# Side-chain swaps in a nanobody against a bacterial phytanoyl-CoA dioxygenase

Target dioxygenase: MRFPSPDAPGDDGWHVDASFPGDDPSSFFSWRMNVASRGRALLMLFLFSDVGEDDAPTRLRVGSHQDIARLLEPQGDAGLSFMDVAGKVDVSAHREVAFATGEAGTVYLCHPFLVHAAQPHRGTRPKFMAQPPLLSSSAFQVRRTDGLDSPLERSIRLALERTA

Starting nanobody: QVQLQESGGGLVQAGDSLRLSCAASGRLFSNAQFGWFRQAPGKEREFVAASSGSTKYADSVKGRFTISRNNAKNTVYLQMNSLKPEDTAVYYCVAVERREYGGFLSGSPSMYWGQGTQVTVSS

Structure prediction before any mutation:
Amino acid sequence: MRFPSPDAPGDDGWHVDASFPGDDPSSFFSWRMNVASRGRALLMLFLFSDVGEDDAPTRLRVGSHQDIARLLEPQGDAGLSFMDVAGKVDVSAHREVAFATGEAGTVYLCHPFLVHAAQPHRGTRPKFMAQPPLLSSSAFQVRRTDGLDSPLERSIRLALERTA
Amino acid sequence: QVQLQESGGGLVQAGDSLRLSCAASGRLFSNAQFGWFRQAPGKEREFVAASSGSTKYADSVKGRFTISRNNAKNTVYLQMNSLKPEDTAVYYCVAVERREYGGFLSGSPSMYWGQGTQVTVSS
Repeated sequence: MRFPSPDAPGDDGWHVDASFPGDDPSSFFSWRMNVASRGRALLMLFLFSDVGEDDAPTRLRVGSHQDIARLLEPQGDAGLSFMDVAGKVDVSAHREVAFATGEAGTVYLCHPFLVHAAQPHRGTRPKFMAQPPLLSSSAFQVRRTDGLDSPLERSIRLALERTA
Repeated sequence: QVQLQESGGGLVQAGDSLRLSCAASGRLFSNAQFGWFRQAPGKEREFVAASSGSTKYADSVKGRFTISRNNAKNTVYLQMNSLKPEDTAVYYCVAVERREYGGFLSGSPSMYWGQGTQVTVSS
């Protein structure tokens, strides 16, 4: 829930959500992500109120999941920590920014690697939204040869096949 | 109302000590885990220290820097001893708060950054 405010929100930094524990599961800073998206299937945004451009919609760097996939791939199964990725999100700074607007009942189904951020509420009505996790019991298979890629697996594979 | 406010930066000589403070709102202090990042000119932000379950330090500061807190004042500190010119940077207080939805911990975390405080260490 976010109300209109003249103050900066403080939580408006670009990030990617981590999805499995690191060496200290109690440390929010040390949770990790890897190119197979261990532990997370989707980033989801649920709008419980109407959210216009001035109602603090979530900011999304469109296509940034590709940049994050390339950042994660060299790290293998160990991946990177939430902190490591937070320091490197500028790999996606060239991406266009879109706002997660919509009527109440709108659901955004986003790639788990999508770079996103909050923003100040400059409107007149409260925003009610949630980001419930969609967890996964198995990692993505990003190098499938059987043609049975999910859309999420395909997007990672194509990003990794694109040469520099 | 800002959620995190750093103070205590300044210009010091190599070998000096400096203590940074990060005042947090009471709600955030009670619910978040805290850390410090820094960013030198032309470089990426780098992790410095976290008070998150156990304490953790970047190798470049281990043994010289200490993170601590005063619960009565809702304040997190970074004590920086034996400062070197390579410690010159803007230092940011960071708070990370897990979100819960019906007992789940894996909603998008709220990540709060302060505005930063400049530390300059002259040789």

The site centred on a hydrophobic patch formed by the target's helical Phe28, Phe29, Phe82 and Met83, covered by binder Gln33, Phe37, Phe47, Ala50, Val94 and Val96. CDR3 also reached target loops carrying Asp17, Arg40, Gln131 and Pro133.

All structures and binding effects here were computed, not measured. Numbering is sequential along each chain rather than by an antibody scheme. Each mutant was built on the incumbent, meaning the best design so far.

## R98P/R99L

The modelled interface after R98P/R99L was plausibly more stable, and this mutant became the incumbent. In CDR3, Pro98 kept arginine's contact with target Phe28 but gave up target Trp31, while Leu99 had no lasting partner. Proline may have stiffened the loop, although neither swap was tested alone.

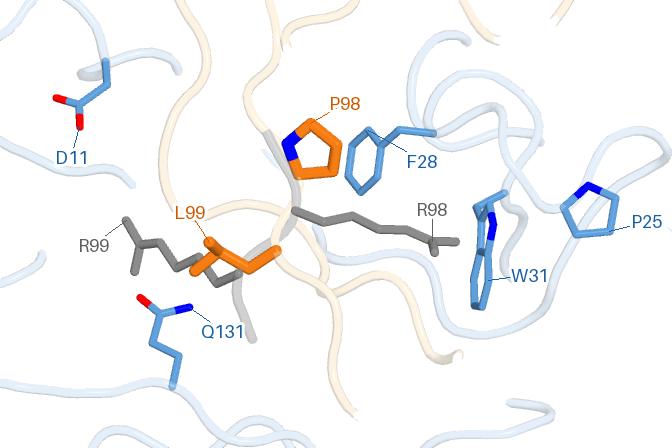
R98P/R99L near target Asp11, Pro25, Phe28, Trp31 and Gln131, with old side chains gray, new ones orange and target residues blue. Each close-up shows one of several predicted models, with close polar atoms joined by dashes; some don't hold up in repeat predictions, and the text doesn't count them.

## G35A/Y101N/L105F

In silico, G35A/Y101N/L105F left affinity about the same, so the incumbent stayed. The new methyl of Ala35 in CDR1 met target Phe29, and Phe105 in CDR3 lay against target Phe28 and Trp31 as leucine had. However, binder Asn101 lost tyrosine's contact with target Pro133, and binder Ala50 left target Phe29. Gains and losses may have cancelled.

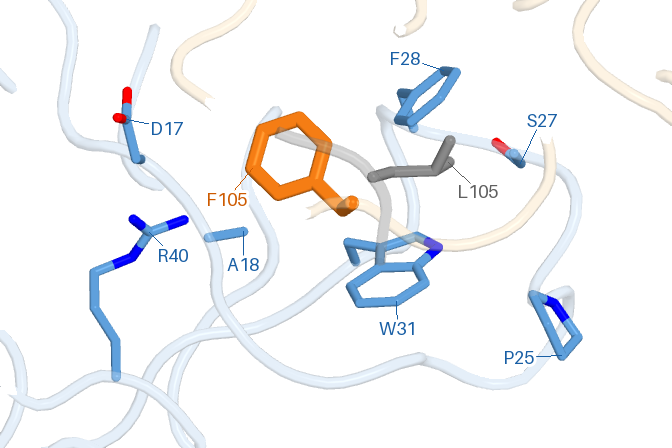
L105F with surrounding target residues, including Phe28 and Trp31.

## F34L/S54T/G107Q

The computed verdict on F34L/S54T/G107Q was inconsequential, and the swaps were dropped. CDR1 position 34 still only grazed target Phe29, and Thr54 in CDR2, another hydroxyl residue, retained a hydrogen bond to target Asp24. Gln107 in CDR3 reached target Gln131, with no net benefit to the mutant.

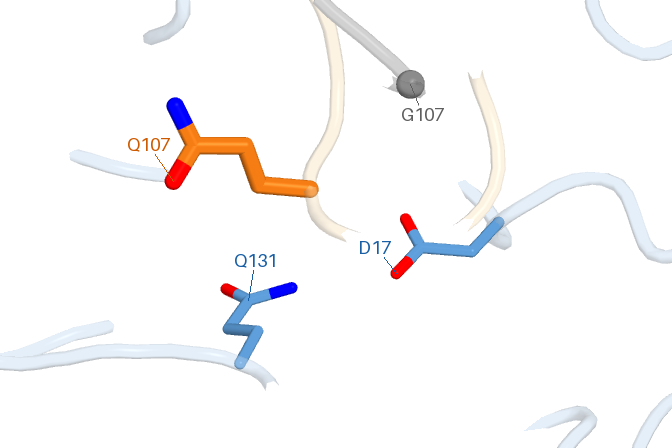
G107Q near target Asp17 and Gln131, with the old binder laid onto the new pose.

## Q33L/F104I

Relative to the incumbent, Q33L/F104I greatly weakened the predicted association, and the mutant could not be placed reliably. Gln33 in CDR1 had hydrogen-bonded to the backbone of target Ser26 and Phe28, which a leucine side chain cannot do. Phe104 in CDR3 had no persistent target contact but might have supported its loop. Either swap could have been responsible.

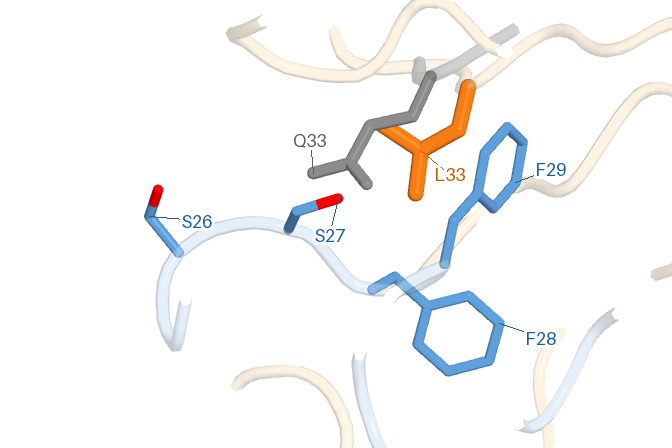
Q33L beside target Ser26, Ser27, Phe28 and Phe29.

## S52G/G107T/S108Y

S52G/G107T/S108Y seemed to disfavor complex formation in the model. Gly52 in CDR2 lacked the hydroxyl that had bonded to target Ser27. In CDR3, Thr107 found no steady partner, while Tyr108 leaned on target Asp17 and Gln131. The lost bond or the added bulk at a polar spot could explain the decline.

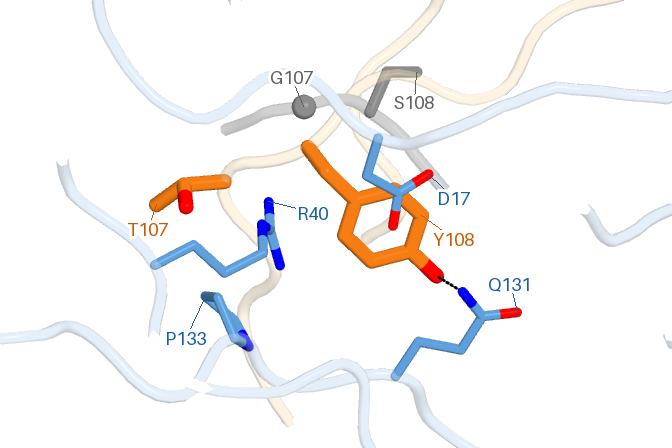
S108Y and G107T near target Asp17, Arg40, Gln131 and Pro133, with the old binder laid onto the new pose.

## P109A

With P109A, the predicted complex seemed more tightly bound, and the swap joined the incumbent. Pro109 in CDR3 had by then no stable target contact, whereas alanine settled against target Phe28. Binder Gly107 also gained a backbone-to-backbone hydrogen bond with target Ala18, and binder Ser108 bonded to target Arg40. Removing the proline ring probably let this whole stretch fit more closely.

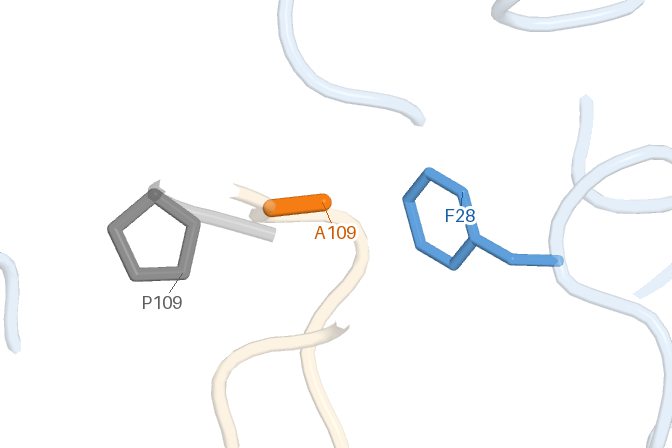
P109A beside target Phe28, with the old binder laid onto the new pose.

## Q33T/L105M/S108F

After Q33T/L105M/S108F, the modelled interface was plausibly far less stable, and no trustworthy pose emerged. The swaps removed the Gln33 amide, the Leu105 side chain that had touched target Trp31, and the Ser108 hydroxyl that had bonded to target Asp17 and Arg40. A phenyl ring would suit those charged partners poorly, but its effect was not isolated.

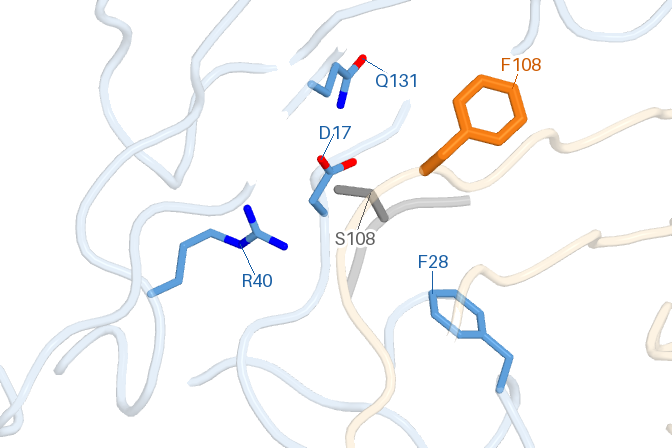
S108F near target Asp17, Phe28, Arg40 and Gln131, with the mutant laid onto the earlier pose.

## S52I

In silico, S52I lowered affinity for the target. Binder Ser52 had hydrogen-bonded to target Ser27 and touched target Phe29, while isoleucine merely rested against that serine. A branched hydrocarbon apparently fitted this CDR2 position less well than a small hydroxyl.

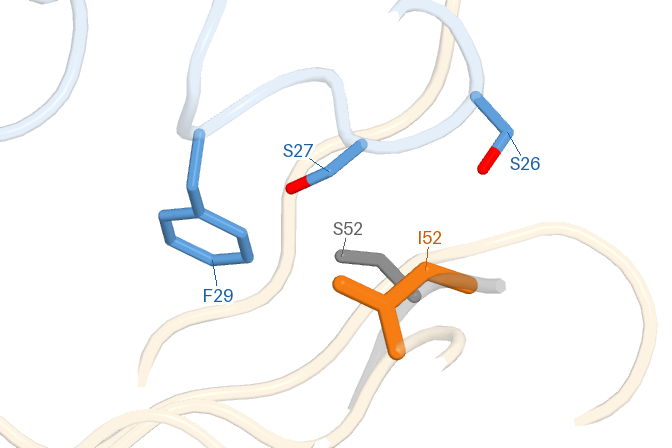
S52I beside target Ser26, Ser27 and Phe29.

## Y101G/S110I

The predicted verdict on Y101G/S110I was detrimental. Glycine removed the CDR3 ring that had lain against target Pro132 and Pro133. Binder Ile110 picked up target Ala118, and binder Lys56 formed a salt bridge with target Asp23, but these did not compensate. Aromatic rings pair well with proline, making the missing tyrosine a reasonable suspect.

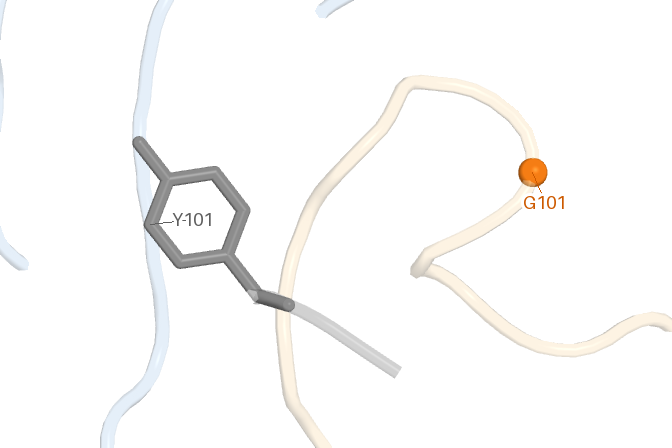
Y101G with the old binder laid onto the new pose and no target residue near enough to draw.

## L28T/Q33L/S106T

Relative to the incumbent, L28T/Q33L/S106T strengthened the predicted association, and all three swaps were kept. Leu33 traded glutamine's hydrogen bonds for hydrophobic contact with target Phe29 and Met83. Thr106 in CDR3 stayed on target Pro133 and added a backbone hydrogen bond to target Arg40, while binder Thr28 remained off the interface.

Nearby, binder Leu105 gained target Ser27 and Phe28, and binder Ser52 lost its bond to target Ser27, so that bond was dispensable here. Leucine was evidently acceptable at 33, which suggests that Q33L/F104I suffered from F104I or from its different background.

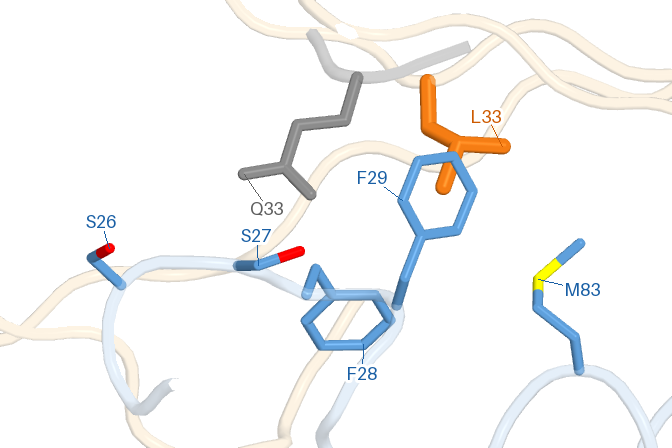
Q33L among target Ser26, Ser27, Phe28, Phe29 and Met83.

## L33Q/P98M/G107E

L33Q/P98M/G107E seemed to strongly disfavor complex formation in the model, and the pose shifted. Binder Gln33 recovered its old hydrogen bonds, and Met98 still touched target Phe28, but Glu107 lost the backbone bond to target Ala18. That bond may need glycine's flexibility, although the other swaps could also have contributed.

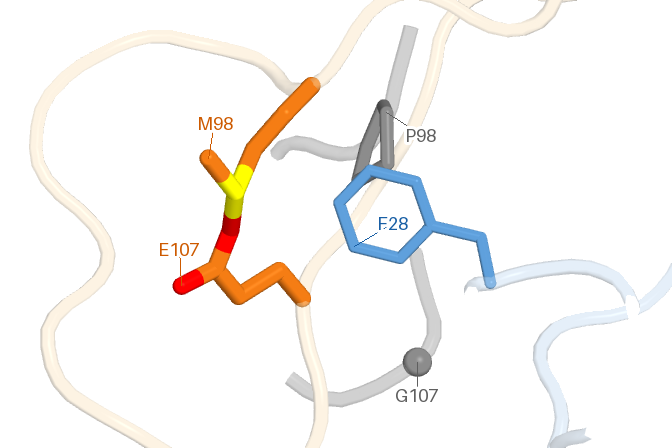
G107E and P98M near target Phe28, with the old binder laid onto the new pose.

## E100R/A109P

With E100R/A109P, the predicted complex seemed much more loosely bound. Arg100 in CDR3 only brushed target Ser26. Pro109, which has no backbone NH, lost alanine's hydrogen bond to target His15 and its contact with target Phe28. The bond from binder Gly107 to target Ala18 went too. This mirrored P109A, pointing to proline as the likelier cause.

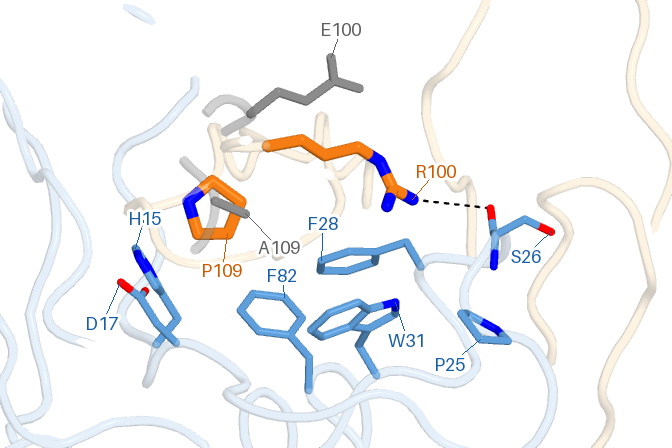
A109P and E100R with target residues including His15, Ser26, Phe28 and Phe82.

## L33F/S52T/A109G

The computed interface after L33F/S52T/A109G was plausibly less stable. Phe33 met target Phe28 and Phe29 but left target Met83, and Thr52 added contact with target Ser27. Gly109 kept the backbone bond to target His15 but had no methyl for target Phe28 and Phe82. Poorer coverage of the hydrophobic patch may have been the cost.

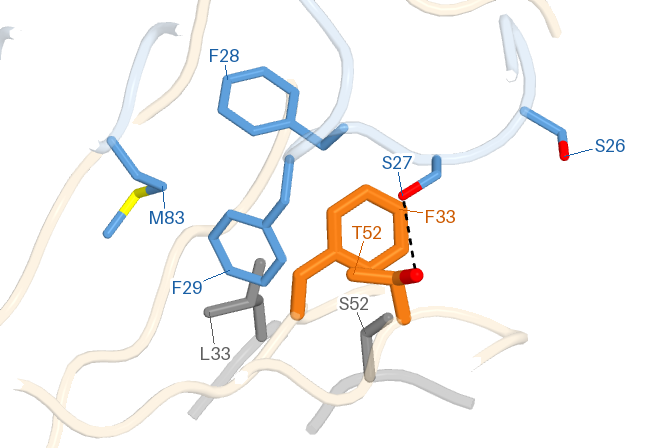
L33F and S52T near target Ser26, Ser27, Phe28, Phe29 and Met83.

## S52Y/S108H

In silico, S52Y/S108H lowered affinity sharply. Tyr52 reached target Phe28 and Phe29, while His108 kept a hydrogen bond to target Asp17 but exchanged target Arg40 for Gln131. Binder Leu105 came away from target Ser26 and Ser27, and framework Arg45 from target Gly87. The larger rings perhaps made their own contacts at the expense of the surrounding fit.

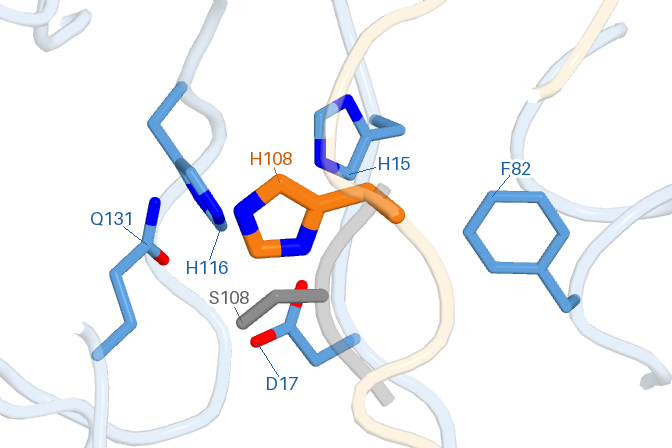
S108H near target His15, Asp17, Phe82, His116 and Gln131, with the old binder laid onto the new pose.

## M111L

The computed verdict on M111L was inconsequential, and the incumbent stood. Met111 in CDR3 had touched target Gly13, Phe82 and Ala86. Leucine instead sat against target Gly13 and His15, with a backbone-to-backbone bond to the former. It looked like an even trade of helix contacts for loop contacts.

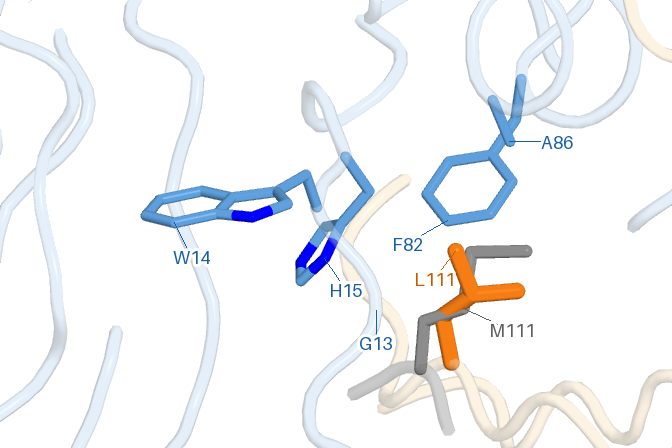
M111L among target Gly13, Trp14, His15, Phe82 and Ala86.

## T106S/S108N/A109F

Relative to the incumbent, T106S/S108N/A109F severely weakened the predicted association, leaving no dependable pose. The replaced CDR3 residues had supplied hydrogen bonds to target His15, Asp17 and Arg40. Phenylalanine may have been too large for alanine's place against target Phe28 and Phe82, though no contacts were available to check this.

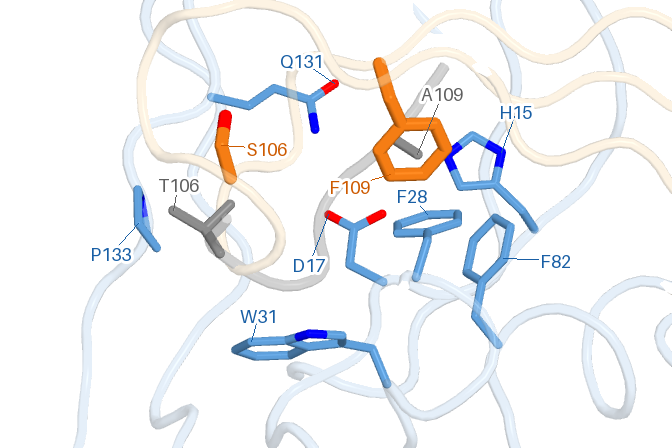
A109F and T106S with target residues including His15, Phe28, Phe82 and Pro133.

## F34M/G53S/M111L

F34M/G53S/M111L seemed to favor complex formation in the model and became the incumbent. Leu111 repeated its contacts with target Gly13 and His15, and framework Arg45 gained a backbone-to-backbone bond with target Gly87. Neither Met34 in CDR1 nor Ser53 in CDR2 engaged the target steadily. Since M111L alone was neutral, one or both probably helped indirectly, but the contacts did not show how.

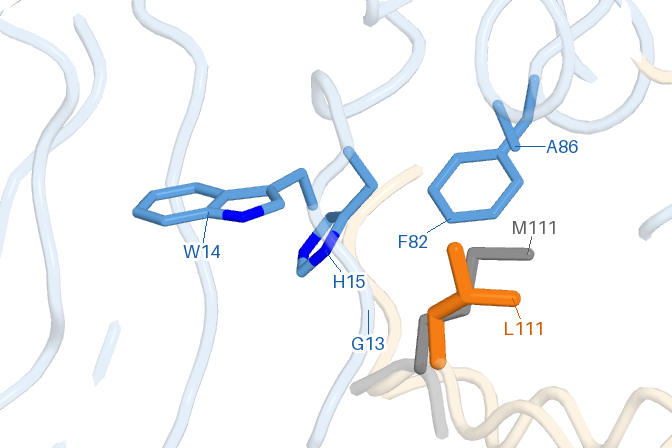
M111L beside target Gly13, Trp14, His15, Phe82 and Ala86.

## What this target wants from a binder

The best design carried L28T/Q33L/F34M/G53S/R98P/R99L/S106T/P109A/M111L. It was predicted to bind far better than the starting nanobody, with a confidently modelled interface.

Final nanobody: QVQLQESGGGLVQAGDSLRLSCAASGRTFSNALMGWFRQAPGKEREFVAASSSSTKYADSVKGRFTISRNNAKNTVYLQMNSLKPEDTAVYYCVAVEPLEYGGFLTGSASLYWGQGTQVTVSS

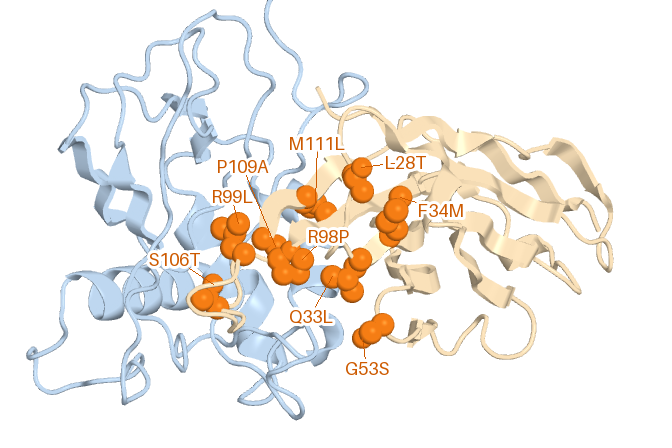
The final complex, with the target pale blue, the binder pale orange and side chains that differ from the start as orange spheres.

The predictions favored nonpolar cover over target Phe28, Phe29, Phe82 and Met83, supplied by binder Leu33, Phe37, Phe47, Ala50, Val96, Pro98, Leu105 and Ala109. Around it, binder Tyr101 rested on target Pro133, and framework Glu44 and Arg45 held target Lys88 and Gly87.

They also favored small CDR3 residues that let the backbone approach the target's loops. Binder Thr106, Gly107 and Ala109 made backbone hydrogen bonds with target Arg40, Ala18 and His15, respectively, while binder Ser108 bonded to target Asp17. Further along, binder Leu111 paired with the backbone of target Gly13.

The clearest things to avoid were proline at binder position 109 and isoleucine at 52, both isolated by single swaps. Every mutant that replaced binder Ser52, Ser108 or Ala109 fared worse, though mostly alongside other swaps. On that evidence, the predictions favored keeping both serines and the alanine over reaching for extra contacts with larger side chains.